# Shaping a minibinder against a Salinibacter response regulator receiver

This site poses a problem of mixed chemistry. Its helices and loops expose nonpolar side chains beside charged ones, and a binder must cover the former without stranding the latter. The target is a secreted response regulator receiver from Salinibacter, possibly one domain of a larger protein.

Target sequence: MFMLSASSSSTSASSASLLLVDDDPVMQSFVSRLLAPDYDVAVVGEAEAALERLRRHRPDAILLDLNLPETDGHALLEQLQSSDGLDEIPVMVLSGRDGSDERVTSLRLGAQDHLNKPFNPEELQERLSLLL

Starting binder, 93 residues: SKEIEKRQDKKVEELKEKIRKKLIERGEEKKIHQMLLLIEAHVDFLRNQKFKSIEEAREEGLKRIENFKGFLGSSKDLMKEAFEELLKIIFEN

Predicted complex (target, then binder):
């Protein structure tokens, strides 16, 4: 066994940046605290705030909850995929709906991965490392 | 105030230690880190949201615990117990 990774040997000066789009304040705080040792996590609670932030800062990945206030998270995903410069940012969808239909829909709309809520925090971390 | 939050923080740390011990007693050591993070997230929730009453805070917090039921499994009741203690810590000063 010789595949020993040194990927965690990044300098203390930079980390991959993430944008979490989720309106649940407990989820916002939990995910931020869970991922903060390894990532720079920004949080917004709605689609318009996500788009405003994306104009100023391009993250390395987006964690997108489909259940957002006032807008369909699928609509935001479609808008990201149709926007030049934003369509290259990998998106992991977090969904409160189970079932293959929701996963298939998210992947057809351009998401790179889909994770059901309630999720295992270790699975989130593993899938995120593969996305980046 | 900062003095109120310092006293609350001490009680939260005591609660976290109580929960850690209970998880060890249940053979659920692997859940400790994430459970303690979830407790901290609920402290943030209670401090940063505006509630009409303690009863509203309880309802909203319990609802959000359900988002973690897959991870919590048999420990969901323990998280609910911890959350009831958080309500006392945050709102009974």
């Amino acid at each position: 066994m010789f595949m020993l990774s040194a990927s965690s040997s990044s300098t203390s000066a930079s980390s991959a940046s993430l944008l979490l789009v989720d309106d649940d304040p407990v989820m916002q705080s939990f995910v931020s605290r869970l991922l903060a040792p390894d990532y720079d996590v920004a949080v917004v609670g709605e689609a318009e705030a996500a788009l405003e932030r994306l104009r100023r800062h391009r993250p390395d990945a987006i964690l997108l909850d489909l259940n957002l206030p006032e807008t369909d998270g699928h609509a935001l995903l479609e808008q990201l995929q149709s926007s030049d410069g934003l369509d290259e940012i990998p998106v992991m969808v977090l969904s409160g709906r189970d079932g293959s239909d929701e996963r298939v829909t998210s992947l057809r709309l351009g998401a790179q991965d889909h994770l059901n809520k309630p999720f295992n925090p270790e699975e989130l971390q593993e899938r995120l490392s593969l996305l980046l | 105030s900062k003095e109120i939050e310092k006293r609350q923080d001490k009680k939260v740390e005591e609660l976290k230690e109580k929960i850690r011990k209970k998880l060890i007693e249940r053979g659920e050591e692997k859940k400790i880190h994430q459970m303690l993070l979830l407790i901290e997230a609920h402290v943030d929730f209670l401090r940063n949201q505006k509630f009409k009453s303690i009863e509203e805070a309880r309802e909203e917090g319990l609802k959000r615990i359900e988002n973690f039921k897959g991870f919590l499994g048999s420990s969901k009741d323990l998280m609910k117990e911890a959350f009831e203690e958080l309500l006392k810590i945050i709102f009974e000063n």

All structures and binding effects described here are computed, and none is measured. The binder's second helix lies against target Pro25, Val26, Ser29, Phe30, Arg33, Leu34 and Pro121, while its third reaches target Asp24, Val26, Met27, Phe30 and Pro121. Each variant mutates the running best, initially the starting binder, and is compared with it.

## 1. E40A/R64E

Binder Glu40 rests against target Arg33, while binder Arg64 touches target Val26 and forms a salt bridge with Asp24. Following E40A/R64E, the predicted complex is much less stable. No reliable pose emerges. A carboxylate facing Asp24 would plausibly repel it, although either mutation could be responsible.

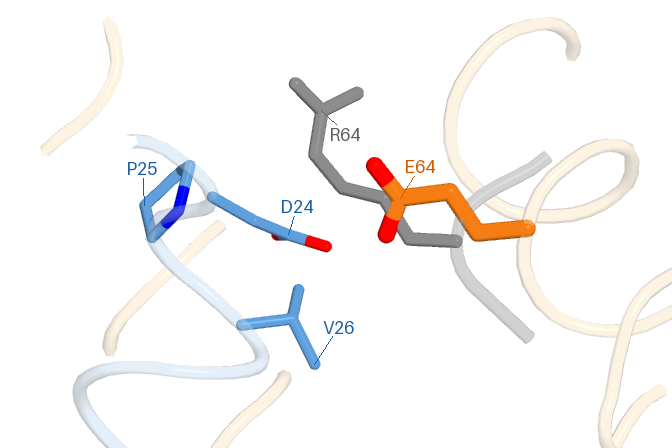
R64E near target Asp24, Pro25 and Val26, overlaid on the earlier pose, with the old side chain gray, the new one orange and target residues blue. These views use one predicted model apiece and draw its polar contacts as dashes; the text goes by what most predictions agree on, which may be fewer bonds.

## 2. Q49N/R58K

Gln49, in a binder loop, meets target Pro25; binder Arg58 has no lasting target contact. Q49N/R58K makes predicted binding essentially no different, and is not kept. The shorter Asn49 only grazes Pro25, suggesting that this contact contributes little.

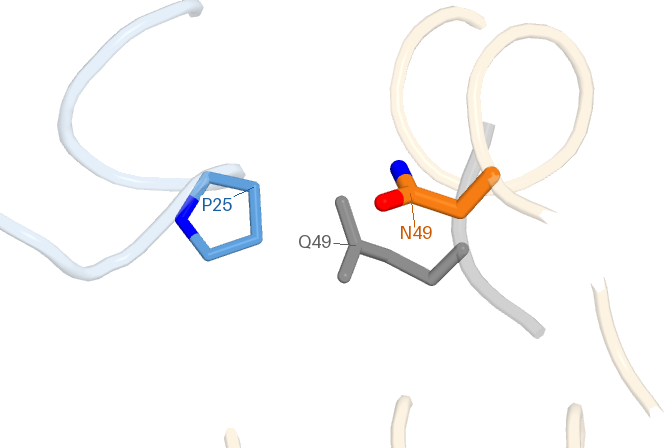
Q49N beside target Pro25.

## 3. E40Y/D44E

Both binder acids contact target Arg33, with Asp44 forming a salt bridge and also hydrogen bonding to target Ser29. Our model estimates that E40Y/D44E greatly diminishes binding. The binder's placement becomes uncertain. Tyrosine removes a negative charge, and the longer glutamate may be unable to satisfy both partners.

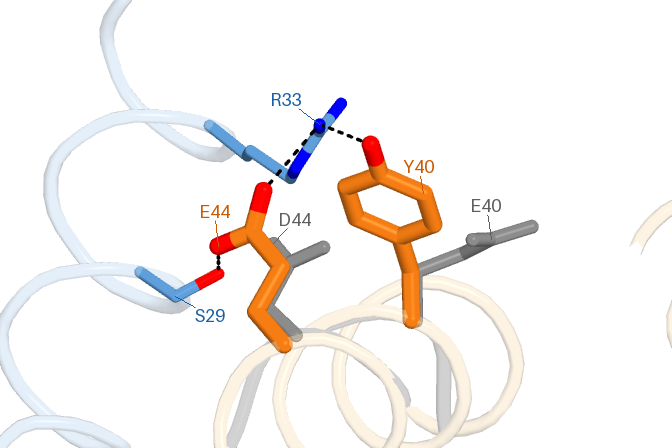
D44E and E40Y with target Ser29 and Arg33.

## 4. A41V/R64Y

Binder Ala41 sits against target Ser29 and Phe30, and Arg64 pairs with target Asp24. With A41V/R64Y, the modelled complex is far less stable. It has no dependable geometry. Branched valine may crowd the alanine's space, while tyrosine cannot supply a salt bridge.

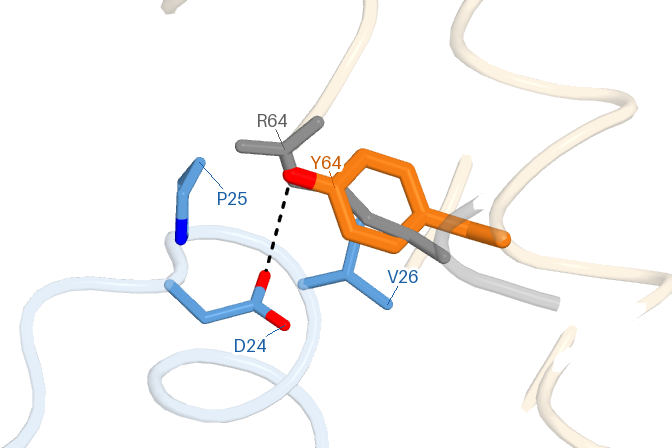
R64Y with target Asp24, Pro25 and Val26.

## 5. E40I/R64M/F68E

Binder Phe68 covers target Val26, Met27 and Phe30, while Glu40 and Arg64 face target Arg33 and Asp24, respectively. E40I/R64M/F68E makes predicted binding much weaker. No convincing arrangement is found. Putting a charge on the nonpolar patch while stripping the partners from the target's charges probably mismatches both kinds of surface.

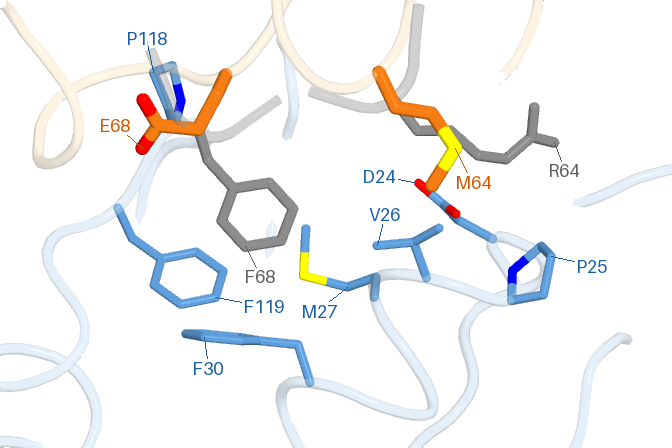
R64M and F68E overlaid on the earlier pose, near target Asp24, Val26, Met27 and Phe30.

## 6. A41L/R64L

The binder's Ala41 contacts target Ser29 and Phe30, and its Arg64 contacts Asp24 and Val26. Our model estimates that A41L/R64L sharply diminishes binding. The pose is unresolved. Leucine may be too large at 41, and it offers no charge at 64.

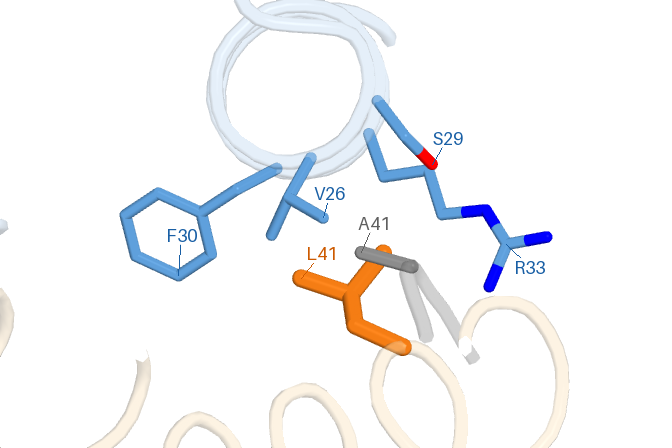
A41L among target Val26, Ser29, Phe30 and Arg33.

## 7. N67I/G70V

In the binder's third helix, Asn67 hydrogen bonds to target Asp24, and Gly70 just brushes target Pro118. Following N67I/G70V, the predicted complex is about equally stable, and neither mutation is kept. Val70 now rests on Pro118, whereas Ile67 only skims target Asp24, Met27, Pro118 and Phe119. New packing may offset the lost hydrogen bond.

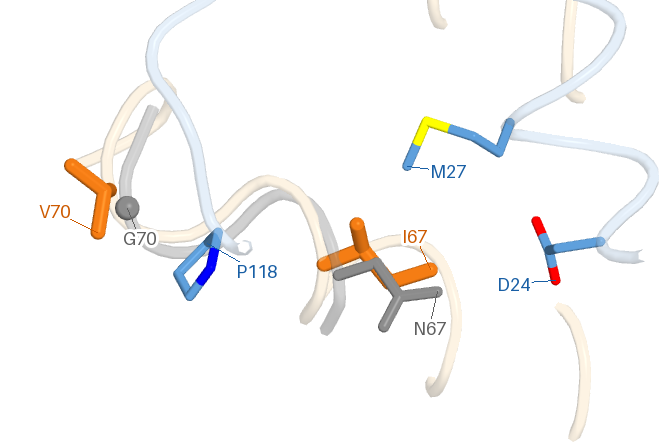
N67I and G70V with target Asp24, Met27 and Pro118.

## 8. H42Y/R64I

Binder His42 and Arg64 both touch target Val26, and the arginine also pairs with Asp24. H42Y/R64I makes computed binding far weaker. The binder cannot be placed with confidence. Losing the salt bridge is a plausible cause, but the larger ring at 42 may contribute.

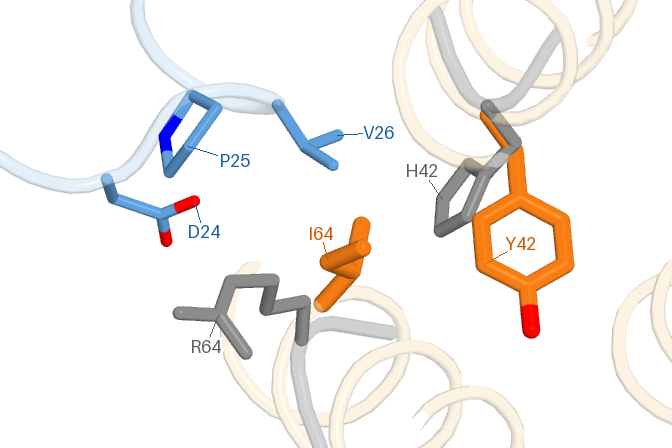
R64I and H42Y near target Asp24, Pro25 and Val26.

## 9. E40W/H42S/R64M

Binder Glu40, His42 and Arg64 contact target Arg33, Val26 and Asp24, respectively. Our model estimates that E40W/H42S/R64M severely diminishes binding. No trustworthy pose results. Methionine approaches arginine's length without its charge, and serine probably covers less of Val26, but the three effects cannot be separated.

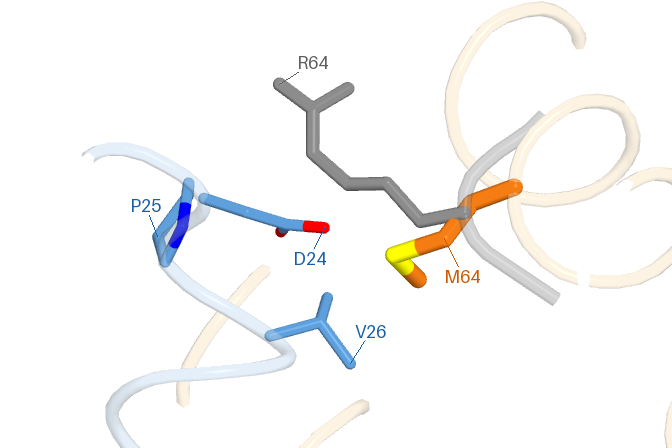
R64M overlaid on the earlier pose, beside target Asp24, Pro25 and Val26.

## 10. Q34W/A41F

Binder Gln34 lies against target Pro121, and Ala41 against Ser29 and Phe30. After Q34W/A41F, the predicted complex is much less stable. Its structure is uncertain. Arg64 is intact here, so the added bulk, perhaps holding the second helix away from the target, seems sufficient to disrupt the interface.

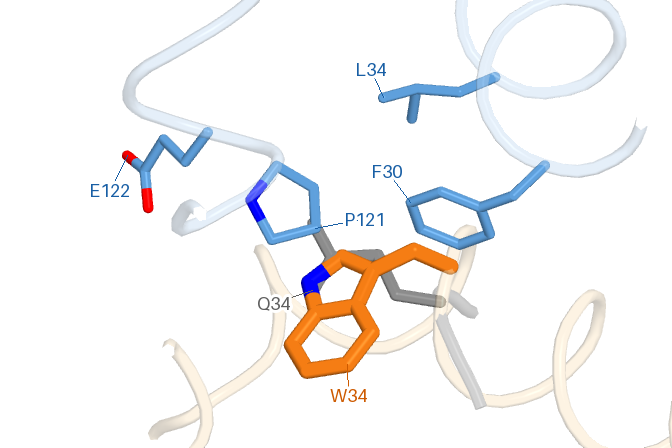
Q34W with target Phe30, Leu34, Pro121 and Glu122.

## 11. Q34H/Q49N

Binder Gln34 and Gln49 touch target Pro121 and Pro25, respectively. Q34H/Q49N makes predicted binding stronger, and this variant becomes the running best. His34 keeps Pro121 and adds target Glu122, while Asn49 again grazes Pro25. A polar ring could suit a proline beside an acid. The neutral result for Q49N/R58K points toward His34, though it is never tested alone.

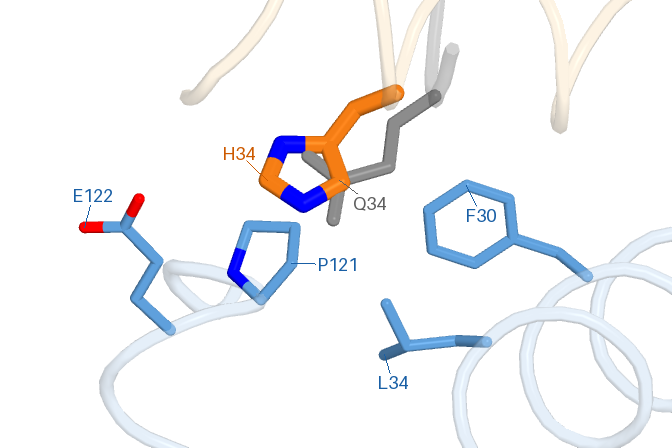
Q34H with target Phe30, Leu34, Pro121 and Glu122.

## 12. R64H/N67T

Binder Arg64 and Asn67 both engage target Asp24, by salt bridge and hydrogen bond, respectively. Our model estimates that R64H/N67T diminishes binding. His64 hydrogen bonds to Asp24 and contacts target Pro25 and Val26, but Thr67 makes only glancing contacts. Histidine's hydrogen bond may preserve the pose without fully replacing the original interactions.

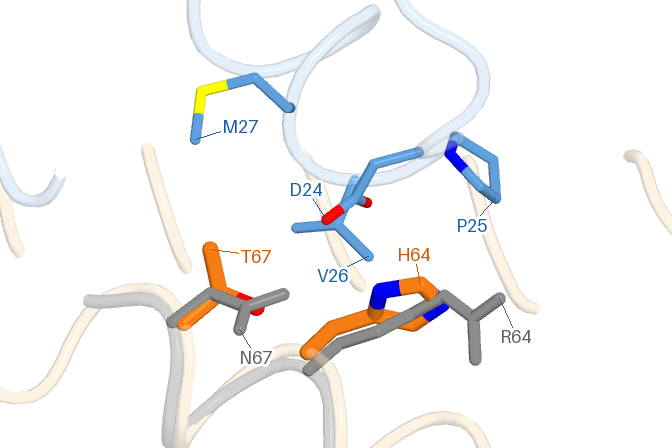
R64H and N67T with target Asp24, Pro25, Val26 and Met27.

## 13. H34F/R64H

Binder His34 meets target Pro121 and Glu122, while Arg64 pairs with Asp24. Following H34F/R64H, the modelled complex is less stable. Phe34 retains both contacts and adds the target's Leu34, and His64 again trades the salt bridge for a hydrogen bond. That recurring trade may explain the loss, leaving phenylalanine's own effect unclear.

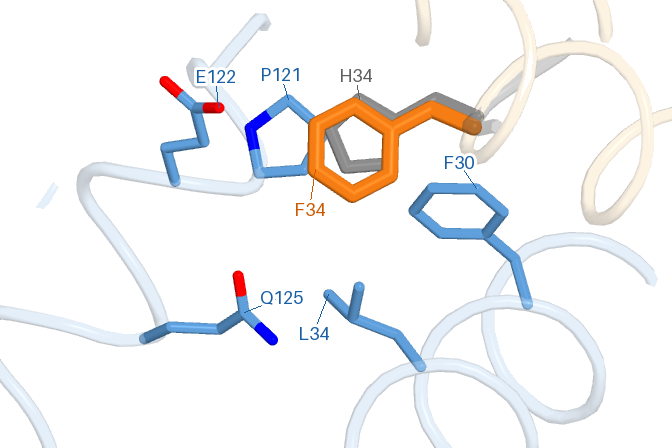
H34F with target Phe30, Leu34, Pro121 and Glu122.

## 14. V12I/L36N/G70I

Binder Val12 and Leu36 make no persistent target contact, and Gly70 scarcely reaches target Pro118. V12I/L36N/G70I makes predicted binding stronger, and all three mutations are carried forward. Only Ile70 gains a contact, settling against Pro118 as Val70 did, but now with Asn67 retained. Nonpolar packing on the proline may help, although indirect effects of the other mutations remain possible.

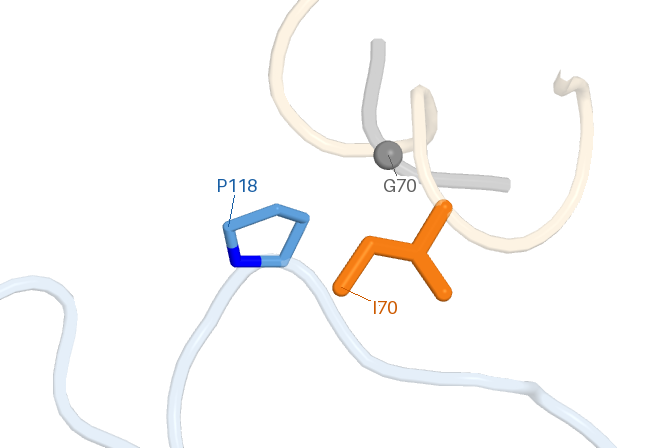
G70I beside target Pro118.

## 15. A41M/E66L

Binder Ala41 adjoins target Ser29 and Phe30, while Glu66 lightly touches Pro118. Our model estimates that A41M/E66L greatly diminishes binding. No well-defined pose remains. E66L may contribute, but every larger residue tried at 41 accompanies such a collapse, suggesting that even flexible methionine does not fit.

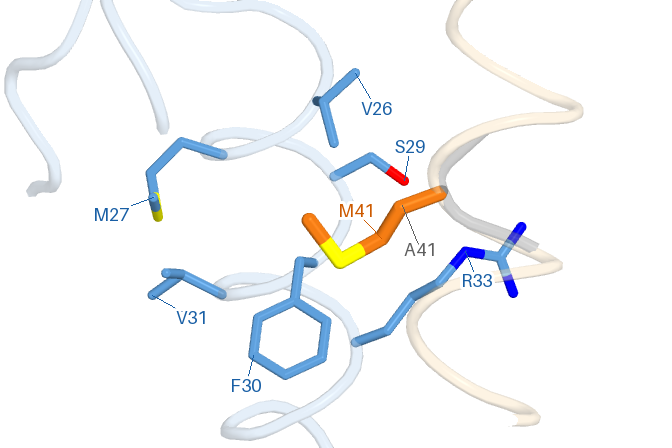
A41M overlaid on the earlier pose, near target Val26, Ser29, Phe30 and Arg33.

## 16. I39F/F71Q/E92N

Binder Phe71 rests on target Pro121; Ile39 and Glu92 have no regular target contact. With I39F/F71Q/E92N, the predicted complex is less stable. Gln71 hydrogen bonds to the backbone of target Pro118 and Phe119 and touches Asn120. Binder Lys69 shifts from Pro118 to target Lys117 and Phe119, and Ile70 reaches Met27. Meanwhile, Asn67 loses its hydrogen bond to target Asp24, and Arg64 packs less closely there. The new polar contacts apparently do not repay this rearrangement.

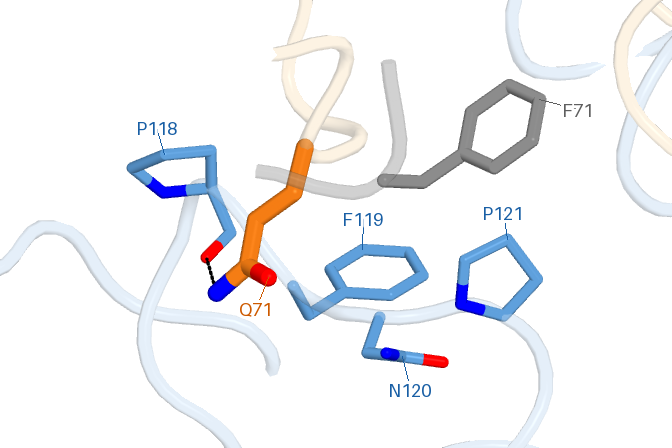
F71Q with target Pro118, Phe119, Asn120 and Pro121.

## 17. L38P/R64E

Binder Leu38 lies on target Phe30, and Arg64 pairs with Asp24. L38P/R64E makes computed binding much weaker. The complex has no credible pose. Proline probably distorts the second helix, and glutamate again sets like charges together; either could suffice.

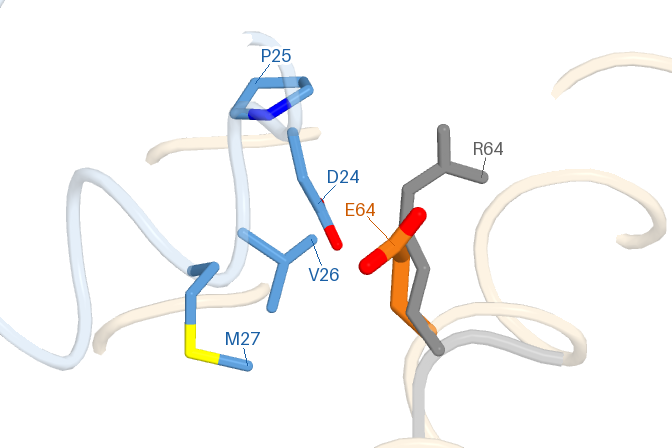
R64E with target Asp24, Pro25, Val26 and Met27.

## 18. I65M/F71M

Binder Ile65 makes no sustained target contact, while Phe71 touches target Pro121. Our model estimates that I65M/F71M boosts binding, and both mutations are kept. Met71 retains Pro121 and also reaches target Phe30. A flexible side chain that, unlike glutamine, stays nonpolar may span these residues better, although an indirect contribution from Met65 cannot be excluded.

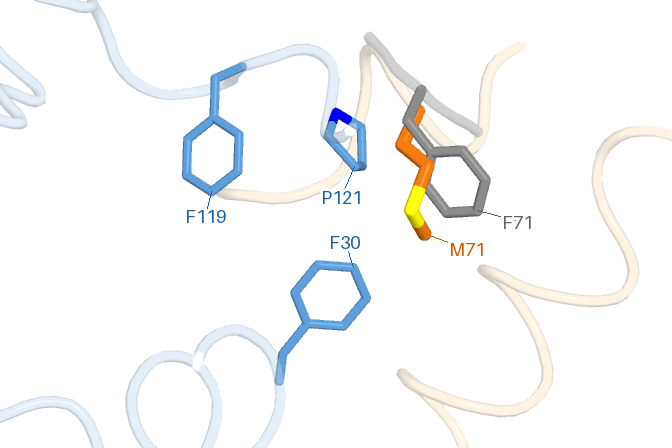
F71M with target Phe30, Phe119 and Pro121.

## The resulting design and what the target favors

The best design overall carries V12I/Q34H/L36N/Q49N/I65M/G70I/F71M. It is predicted to bind far more strongly than the starting binder, through a confidently modelled interface.

Final sequence: SKEIEKRQDKKIEELKEKIRKKLIERGEEKKIHHMNLLIEAHVDFLRNNKFKSIEEAREEGLKRMENFKIMLGSSKDLMKEAFEELLKIIFEN

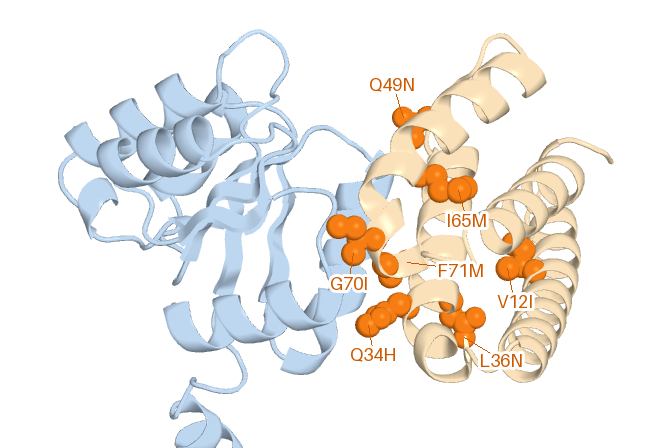
The final complex, with the target pale blue, the binder pale orange and side chains that differ from the start as orange spheres.

The predictions favor a nonpolar center flanked by matched charges, though every variant combines mutations, so individual preferences remain inferences. Binder Leu37, Leu38 and Phe68 surround target Phe30, while His42 and Phe45 cover target Val26. Position 41 appears to need a side chain as small as alanine. On one flank, binder Arg64 and Asn67 supply a positive charge and a hydrogen bond to target Asp24. On the other, binder Glu40 and Asp44 meet target Arg33, with Asp44 also engaging Ser29.

Predicted gains accompany changes near the target's prolines: histidine at binder position 34 against Pro121 and Glu122, isoleucine at 70 against Pro118, and methionine at 71 between Phe30 and Pro121. The predictions disfavor replacing Arg64, enlarging Ala41, removing the acid at 40, placing charge at 68 or glutamine at 71, and introducing proline into the second helix.